Researcher: The target is an SpnB-like Rossmann fold domain-containing protein from Actinoplanes sp. DH11, and the binder is an antibody Fv.

Target: LYEVQLLPAAAVEPIGDVDLVEVGGDPDVHVATSVVLARLQEALLTDRRLVVVTRGEDLALAAVRGLVRSAQSEHPGRFVLVDT

Starting design: VH: EVQLVESGPALVKPTQTLTLTCSFSGFSLDTSAYELSWIRQPPGKALEWLALIDAAPGVKYITYSSSLKTRLTISKDTSKSQVVLTMTNMDPVDTATYYCARNIFGYGGMISFYDLWGRGTLVTVSS VL: QPVLTQPPSASGTPGQRVTISCSGSSSNMEKTYISWYQQVPGTAPKLLIYGNNKRPSGVPDRFSGSKSATSASLAISGLQSEDEADYYCAARDRSSGDRVVFGGGTKLTVL

The two are predicted to dock like this:
């Protein structure tokens, strides 16, 4: 099991508030990716950062992690992925 | 039939914790980003948004009113089709009708609106 | 965070056209879609307009909405006595604080 510790608030200097979305429990892949995509898109309309926490190892969660990593590459500093 | 039904106590004493339940039925969470919100309205006053929660199973996304967030907790049990709001340290100024409402939230939230409201439940905080 | 300002009251006579304004206090209004709700006294709010100018099924076409960069407007043509109600605008605020903001409401009186 991978455990990633969230950065301390001082190490992540947010300009605005931080939002959190957690995904776990054996989700339907289409539901999970659609919801996370909507949250990533909304965060880009704001100065808020979004932390995405995935809990588990199934394919839906791997898809969510891939989506978030793609978003991180496109928008540096806007998203944090925590894989647990 | 698509509906939202609020339940909880009609009368609460000051300092007590209010617990409200929203039971929802008749709609699927499979393709749309729905959020459920609690919204209150003191008698004769404006609507005030309190909190929202993503309704999708396996997803936890929650936001709270900034002025009330230390007093609010929102949670869900999607197997029971229920969303629960708790509000601590009730005060007479919290007397209001409390509504549960469904928000349709599409791609990136560009269009967001409440298409379904419960009938509301009046909560009176005694003095 | 943005505040949505509405006039506290409005009035008209049957058959007239009435408009109700909803103005934002920040430039975020440009990026926001407005919805409007009708609340007949003693009842829950009902969706009237979404996406600035769209009517859901069952809302008469005498209700219309429009939006500019900093304000939105609800128009009611052919005013009828049953239009006497409170009207609220709302927006999703993404900049900070409260995610959803309602206007203060406008009490419409039909004379």
């Amino acid at each position: 099991l991978y455990e990633v510790q969230l950065l301390p608030a001082a190490a992540v200097e947010p300009i605005g508030d931080v939002d959190l979305v957690e995904v776990g429990g054996d989700p339907d892949v289409h539901v999970a990716t659609s919801v996370v995509l909507a949250r990533l898109q909304e965060a880009l309309l704001t100065d808020r950062r979004l932390v995405v926490v995935t809990r588990g190892e199934d394919l839906a969660l791997a898809a969510v992690r891939g989506l978030v990593r793609s978003a991180q590459s496109e928008h540096p500093g806007r998203f944090v992925l925590v894989d647990t | 039939e698509v509906q939202l039904v609020e339940s909880g106590p009609a009368l609460v004493k000051p300092t007590q914790t209010l617990t409200l339940t929203c039971s929802f039925s008749g709609f699927s969470l499979d393709t749309s980003a729905y959020e459920l919100s609690w919204i209150r309205q003191p008698p004769g006053k404006a609507l005030e948004w309190l909190a929202l929660i993503d309704a999708a199973p396996g997803v936890k996304y929650i936001t709270y009113s900034s002025s009330l967030k230390t007093r609010l907790t929102i949670s869900k049990d999607t197997s029971k089709s229920q969303v629960v709001l708790t509000m601590t340290n009730m005060d007479p100024v919290d007397t209001a009708t409390y509504y549960c409402a469904r928000n349709i939230f599409g791609y990136g939230g560009m269009i967001s609106f409440y298409d379904l409201w419960g009938r509301g439940t009046l909560v009176t905080v005694s003095s | 965070q943005p505040v949505l300002t509405q006039p506290p009251s409005a009035s008209g006579t049957p058959g007239q056209r009435v408009t109700i304004s909803c103005s934002g206090s920040s430039s975020n209004m440009e990026k926001t879609y407005i919805s409007w709700y009708q609340q007949v006294p003693g009842t829950a709010p009902k969706l009237l307009i979404y996406g600035n100018n769209k009517r859901p099924s069952g809302v008469p076409d005498r209700f219309s909405g429009s939006k500019s960069a900093t304000s939105a407007s609800l128009a009611i043509s052919g005013l009828q006595s049953e239009d006497e109600a409170d009207y609220y605008c709302a927006a999703r605020d993404r900049s900070s604080g409260d995610r959803v903001v309602f206007g203060g409401g406008t009490k419409l009186t039909v004379l």

How does it sit?

Modeller: Every structure and binding effect here is computed, with nothing measured. Numbering is sequential along each chain, and residues without a VH or VL label are the target's.

The Fv covers a helix and a neighbouring strand. On the helix, Arg39 forms salt bridges with VH Glu35 and VH Asp54, while Glu42 pairs with arginines from VL CDR-L3. CDR-H2 makes backbone hydrogen bonds to Glu22 on the strand and Gly24 just beyond it.

Researcher: VH Phe105, in CDR-H3, rests against Ala38, Arg39 and Glu42. Does F105Q improve predicted binding over the starting design?

Modeller: No, it declines sharply, and no reliable pose emerges. Glutamine probably cannot replace the broad, flat ring lying against the helix.

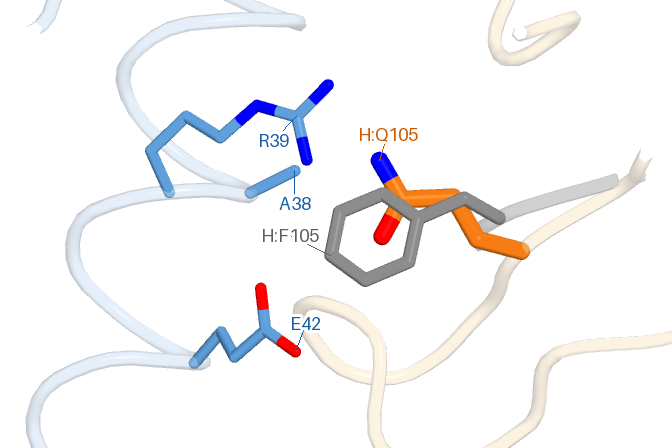
VH F105Q beside Ala38, Arg39 and Glu42, with the old side chain gray, the new one orange and target residues blue. In every panel, a dashed line is a polar contact in that particular model; only those that persist from model to model count as bonds in the text.

Researcher: VL Arg92 forms a salt bridge with Glu42 but lies near the like-charged Arg39. Is predicted binding gained or reduced with R92Q?

Modeller: Greatly reduced, with no dependable placement. Losing the attraction to Glu42 seems to outweigh any relief from repulsion.

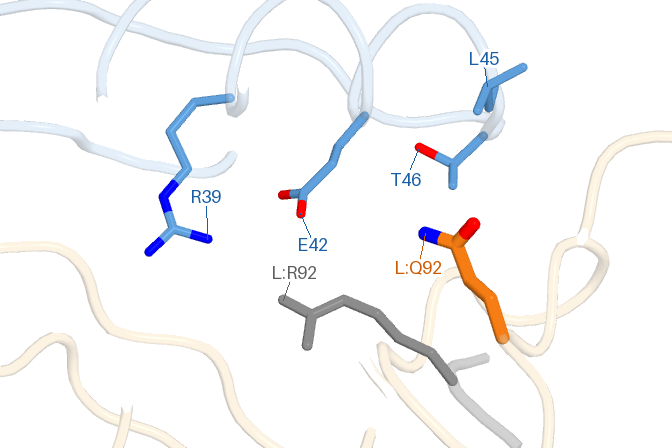
VL R92Q with Arg39, Glu42, Leu45 and Thr46.

Researcher: VH Asp54 pairs with Arg39, and VH Lys60 lies against Glu22, bonding backbone to backbone. Do D54L and K60Y improve complementarity?

Modeller: No, predicted binding is far worse and the pose is uncertain. Both remove a charge facing an opposite one, so either could be responsible.

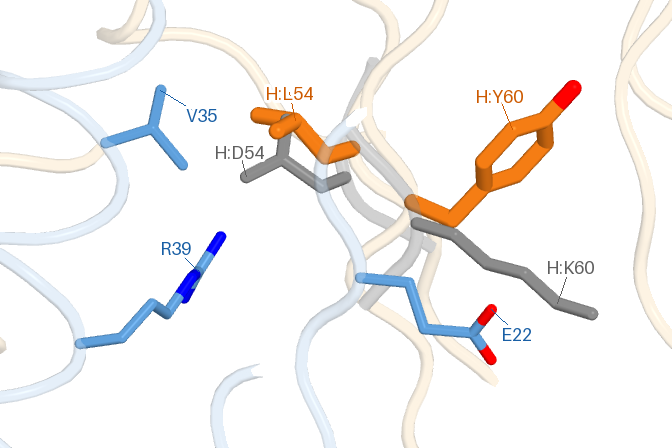
VH D54L and K60Y with Glu22, Val35 and Arg39.

Researcher: VL Asp98, in CDR-L3, has no stable target contact. Compared with the starting design, does D98S bind better?

Modeller: Yes, predicted binding improves, making this the best design so far. VL Ser98 hydrogen-bonds to Glu42, although VL Arg99 loses its salt bridges to Asp19 and Glu42, along with its proximity to Arg48. A neutral hydroxyl can plausibly approach a glutamate that would repel aspartate.

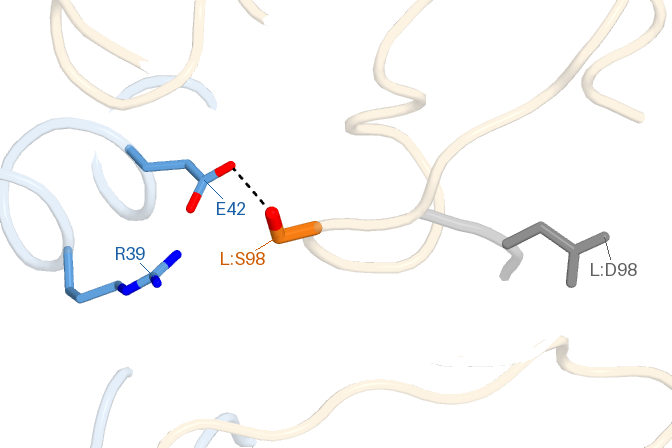
VL D98S with Arg39 and Glu42.

Researcher: VH Val59 touches Val35, and VL Gly97 grazes Asp19 and Arg48. Is binding gained or reduced with VH V59I plus VL G97S?

Modeller: Gained, in the prediction, and both are carried forward. The longer VH Ile59 reaches Val23 and Ala32 as well as Val35, apparently filling hydrophobic space between strand and helix. VL Ser97 remains peripheral, but VL Lys31 now meets Leu45 and VL Ser96 makes a backbone hydrogen bond to Arg48. Neither substitution can be credited alone.

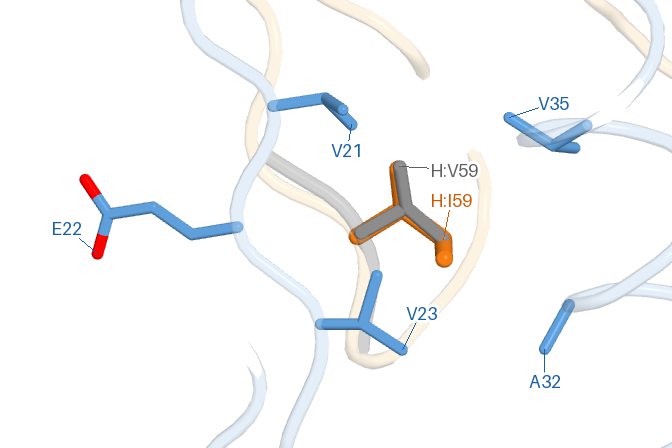
VH V59I with Val23, Ala32 and Val35.

Researcher: VH Phe105 lies on the helix, while VL Ser97 brushes Asp19 and Arg48. Do VH F105V and VL S97A improve the fit?

Modeller: No, predicted binding worsens greatly, without a trustworthy pose. Given F105Q, I suspect the missing ring, though this mutant doesn't isolate it.

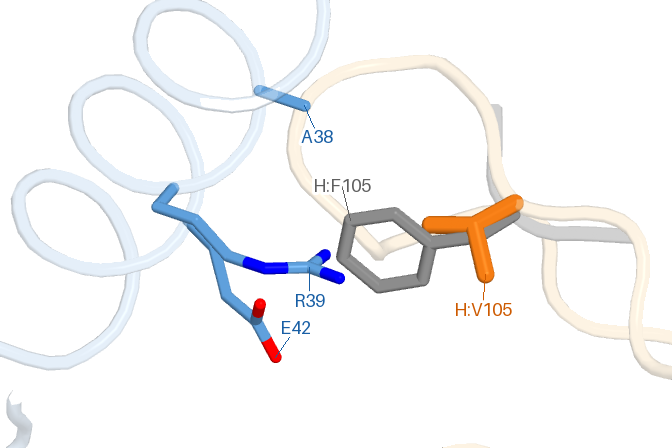
VH F105V with Ala38, Arg39 and Glu42.

Researcher: VH Asp30, in CDR-H1, skims Asp28 and Val31. Does D30Y bind better than the best design so far?

Modeller: No, predicted binding declines. The tyrosine settles against Asp28, but VL Lys31 leaves Leu45 and VL Arg94 loses a backbone hydrogen bond to Arg48. Added bulk at one edge may disturb the other.

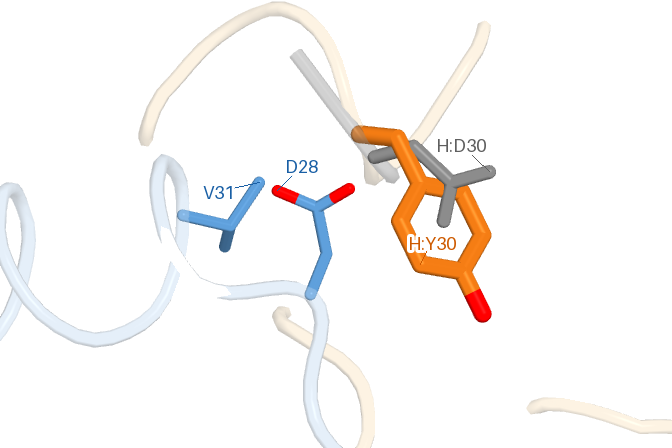
VH D30Y with Asp28 and Val31.

Researcher: VH Glu35 forms a salt bridge with Arg39. Is predicted binding gained or reduced with E35I?

Modeller: Heavily reduced, and the Fv has no convincing placement. Isoleucine cannot balance the arginine's charge, which is the likely cost.

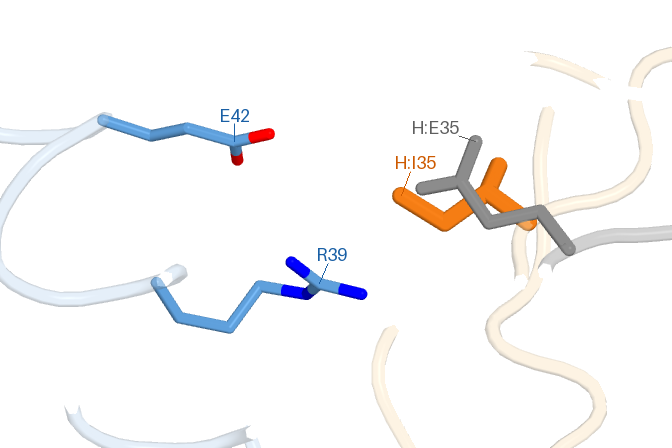
VH E35I with Arg39 and Glu42.

Researcher: What about VH E35W, replacing that same salt-bridging glutamate, with VL S96N, where serine makes a backbone bond to Arg48? Does complementarity improve?

Modeller: No, predicted binding is much worse, and the Fv sits differently. The tryptophan lies against Ser34, and the asparagine ends up just brushing Asp28. Losing the Arg39 pairing could explain this, though the asparagine may contribute.

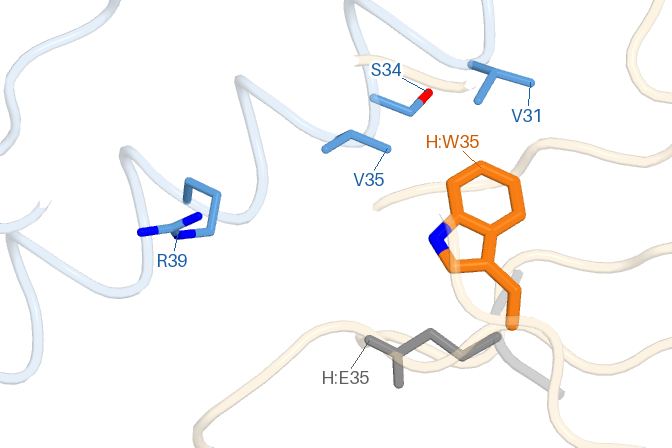
VH E35W with Val31, Ser34, Val35 and Arg39.

Researcher: VL Ser98 hydrogen-bonds to Glu42. Does the reversion S98D improve on the best design so far?

Modeller: No, predicted binding declines and the pose shifts. The aspartate finds no lasting partner. VL Arg99 regains Asp19, but VL Arg94 loses its salt bridge to Glu42, again suggesting that acid is unwelcome here.

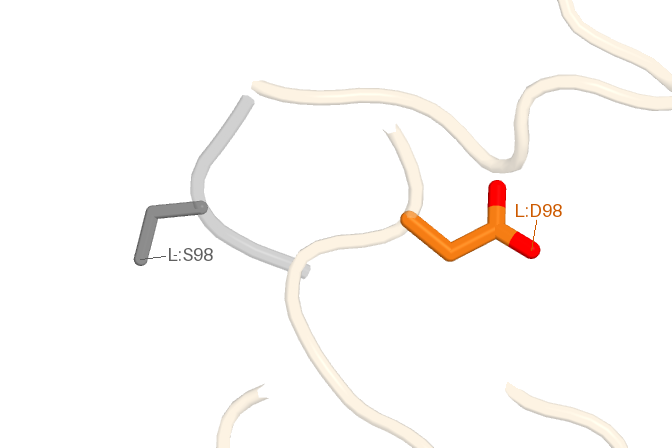
VL S98D, with no target residue near enough to draw.

Researcher: VH Tyr61 lies against Val21 and Arg39, and VH Met110 now only grazes Leu45. Is binding gained or reduced with Y61F and M110L?

Modeller: Reduced, the model predicts. The phenylalanine keeps both partners and the leucine sits against Leu45, but VH Ile59 trades Val23 for Val31, and VL loses packing against Glu42 and Leu45. The contacts don't reveal which substitution is responsible.

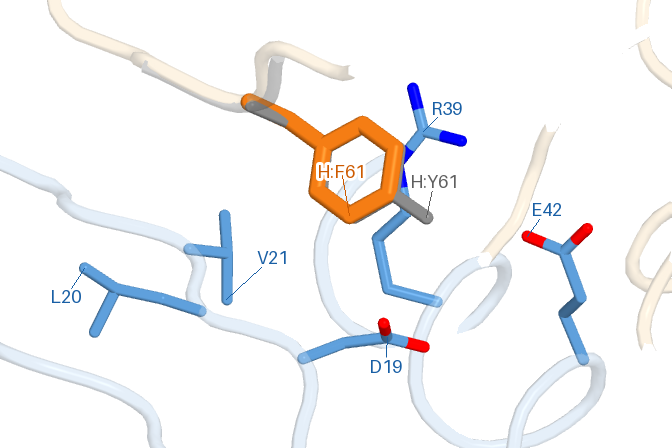
VH Y61F with Val21, Arg39 and Glu42.

Researcher: VL Arg94 pairs with Glu42, touches Leu45 and Thr46, and bonds through its backbone to Arg48. Does VL R94N improve the fit alongside VH Y61E, which replaces the ring on Val21 and Arg39?

Modeller: No, predicted binding falls steeply, leaving no reliable pose. Asparagine lacks arginine's reach and charge, and glutamate probably suits Val21 poorly. Either might be enough.

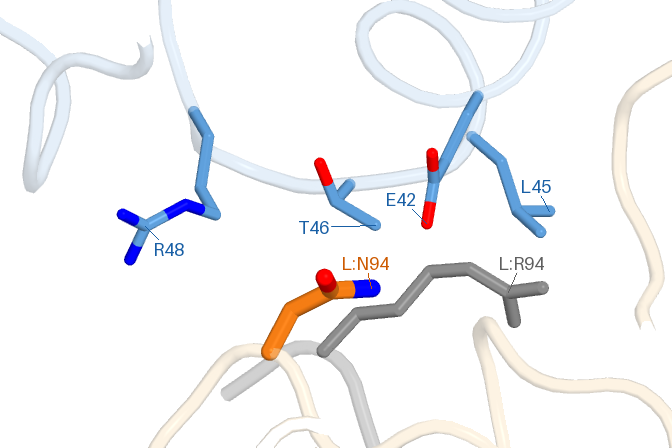
VL R94N with Glu42, Leu45, Thr46 and Arg48.

Researcher: VL Ser95 lightly touches Arg48. Does S95Y bind better than the best design so far?

Modeller: No, predicted binding declines. The tyrosine makes no stable contact, and neighbouring VL Arg94 loses its packing against Glu42 and its bond to Arg48. The ring may unsettle the loop.

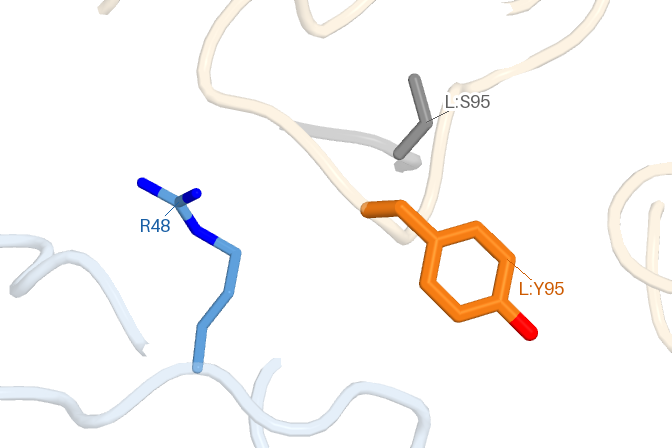
VL S95Y with Arg48.

Researcher: VH Gly108 skims Ala38, Gln41, Glu42 and Leu45. Is predicted binding gained or reduced with G108F?

Modeller: Reduced. The ring meets Gln41, while VL Lys31 loses Leu45. Perhaps CDR-H3 needs glycine's small size or flexibility so close to the helix.

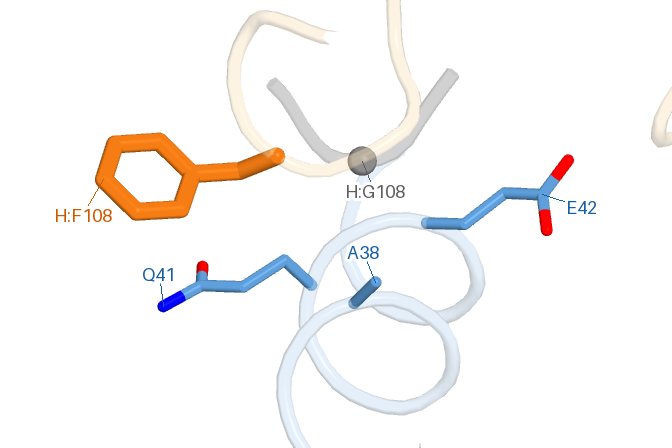
VH G108F with Ala38, Gln41 and Glu42.

Researcher: VH Glu35 pairs with Arg39, and VL Ser98 bonds to Glu42. Do VH E35Q and VL S98G improve complementarity?

Modeller: No, predicted binding is far worse, with no credible placement. Glutamine keeps the shape without the charge, which fits the earlier signs that Arg39 needs an acid. However, the serine's hydroxyl disappears too.

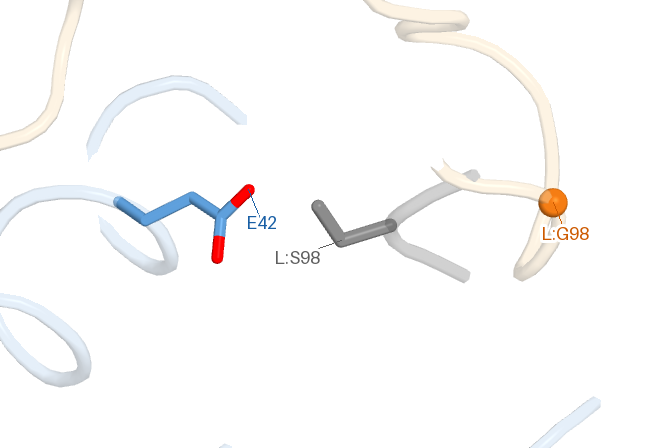
VL S98G with Glu42.

Researcher: VH Tyr61 covers Val21 and Arg39, while VL Ser95 grazes Arg48. Do VH Y61A and VL S95G improve on the best design so far?

Modeller: No, predicted binding drops sharply and the pose is unresolved. Alanine probably leaves a gap where the ring spanned strand and helix, though glycine could also loosen CDR-L3.

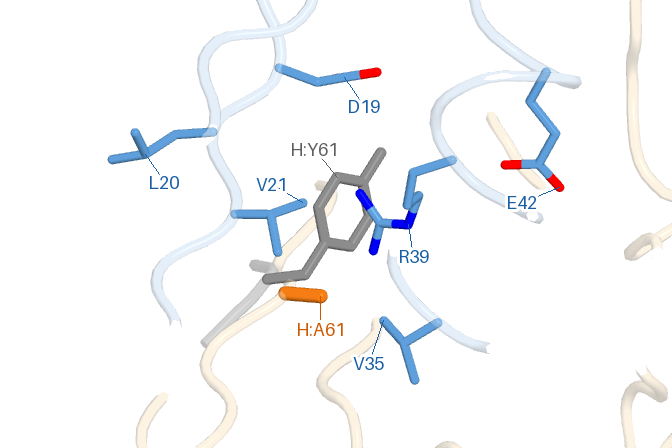
VH Y61A with Val21, Val35 and Arg39.

Researcher: VH Lys60 lies against Glu22 and shares a backbone hydrogen bond with it. Is predicted binding gained or reduced with K60F?

Modeller: Greatly reduced. The backbone bond survives, but the packing goes, and VH Ile59 slips from Val23 to Val31. A flexible, positive side chain seems to suit this glutamate better than a ring, consistent with the mutant containing K60Y.

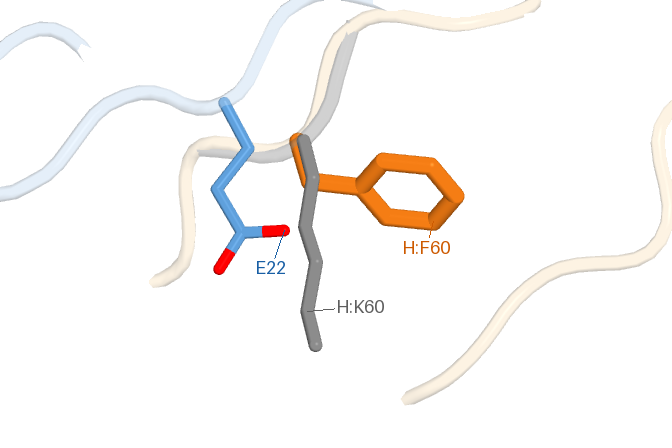
VH K60F with Glu22.

Researcher: VH Ala33, in CDR-H1, only just reaches Val35. Does A33V improve complementarity?

Modeller: Yes, predicted binding improves, and the substitution is kept. VH Val33 sits against Val35, and VL Ser95 gains a backbone hydrogen bond to Arg48. Valine likely closes a small hydrophobic gap.

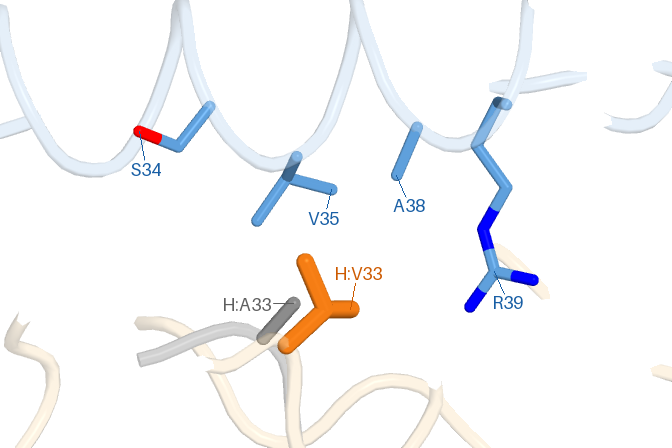
VH A33V with Ser34, Val35, Ala38 and Arg39.

Researcher: Which design is best overall?

Modeller: The one combining VH A33V and V59I with VL G97S and D98S. It is predicted to bind far better than the start, with a confidently modelled interface.

Final design: VH: EVQLVESGPALVKPTQTLTLTCSFSGFSLDTSVYELSWIRQPPGKALEWLALIDAAPGIKYITYSSSLKTRLTISKDTSKSQVVLTMTNMDPVDTATYYCARNIFGYGGMISFYDLWGRGTLVTVSS VL: QPVLTQPPSASGTPGQRVTISCSGSSSNMEKTYISWYQQVPGTAPKLLIYGNNKRPSGVPDRFSGSKSATSASLAISGLQSEDEADYYCAARDRSSSSRVVFGGGTKLTVL

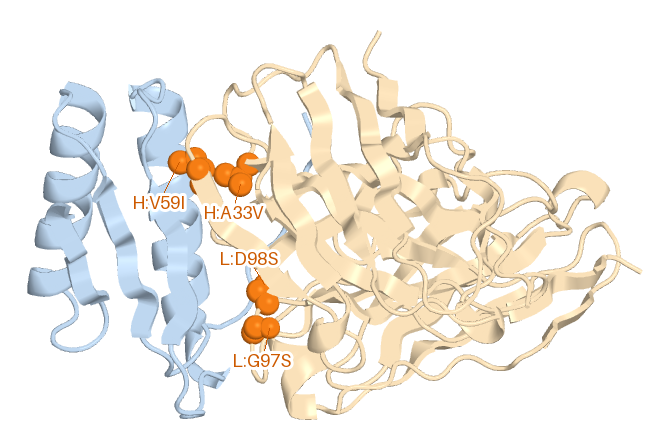
The final complex, with the target pale blue, the binder pale orange and side chains that differ from the start as orange spheres.

Researcher: So what does this target want from a binder?

Modeller: The predictions favor acids at VH 35 and VH 54 around Arg39, flanked by VH Phe105 and VH Tyr61. They favor modestly larger aliphatic side chains near Val35, namely VH Val33 and VH Ile59, and VH Lys60 beside Glu22. Glu42 suits a long positive side chain at VL 94 and a neutral hydroxyl at VL 98, while the CDR-L3 backbone holds Arg48. VL Arg92 is worth keeping, although its salt bridge is absent from the final model. The evidence for VH 54, 59 and 61 and VL 94 comes only from paired substitutions.

Avoid removing those charges or rings, putting an acid at VL 98, or adding aromatics at VH 30, 60 or 108 or VL 95, where even a new contact can come with weaker predicted binding.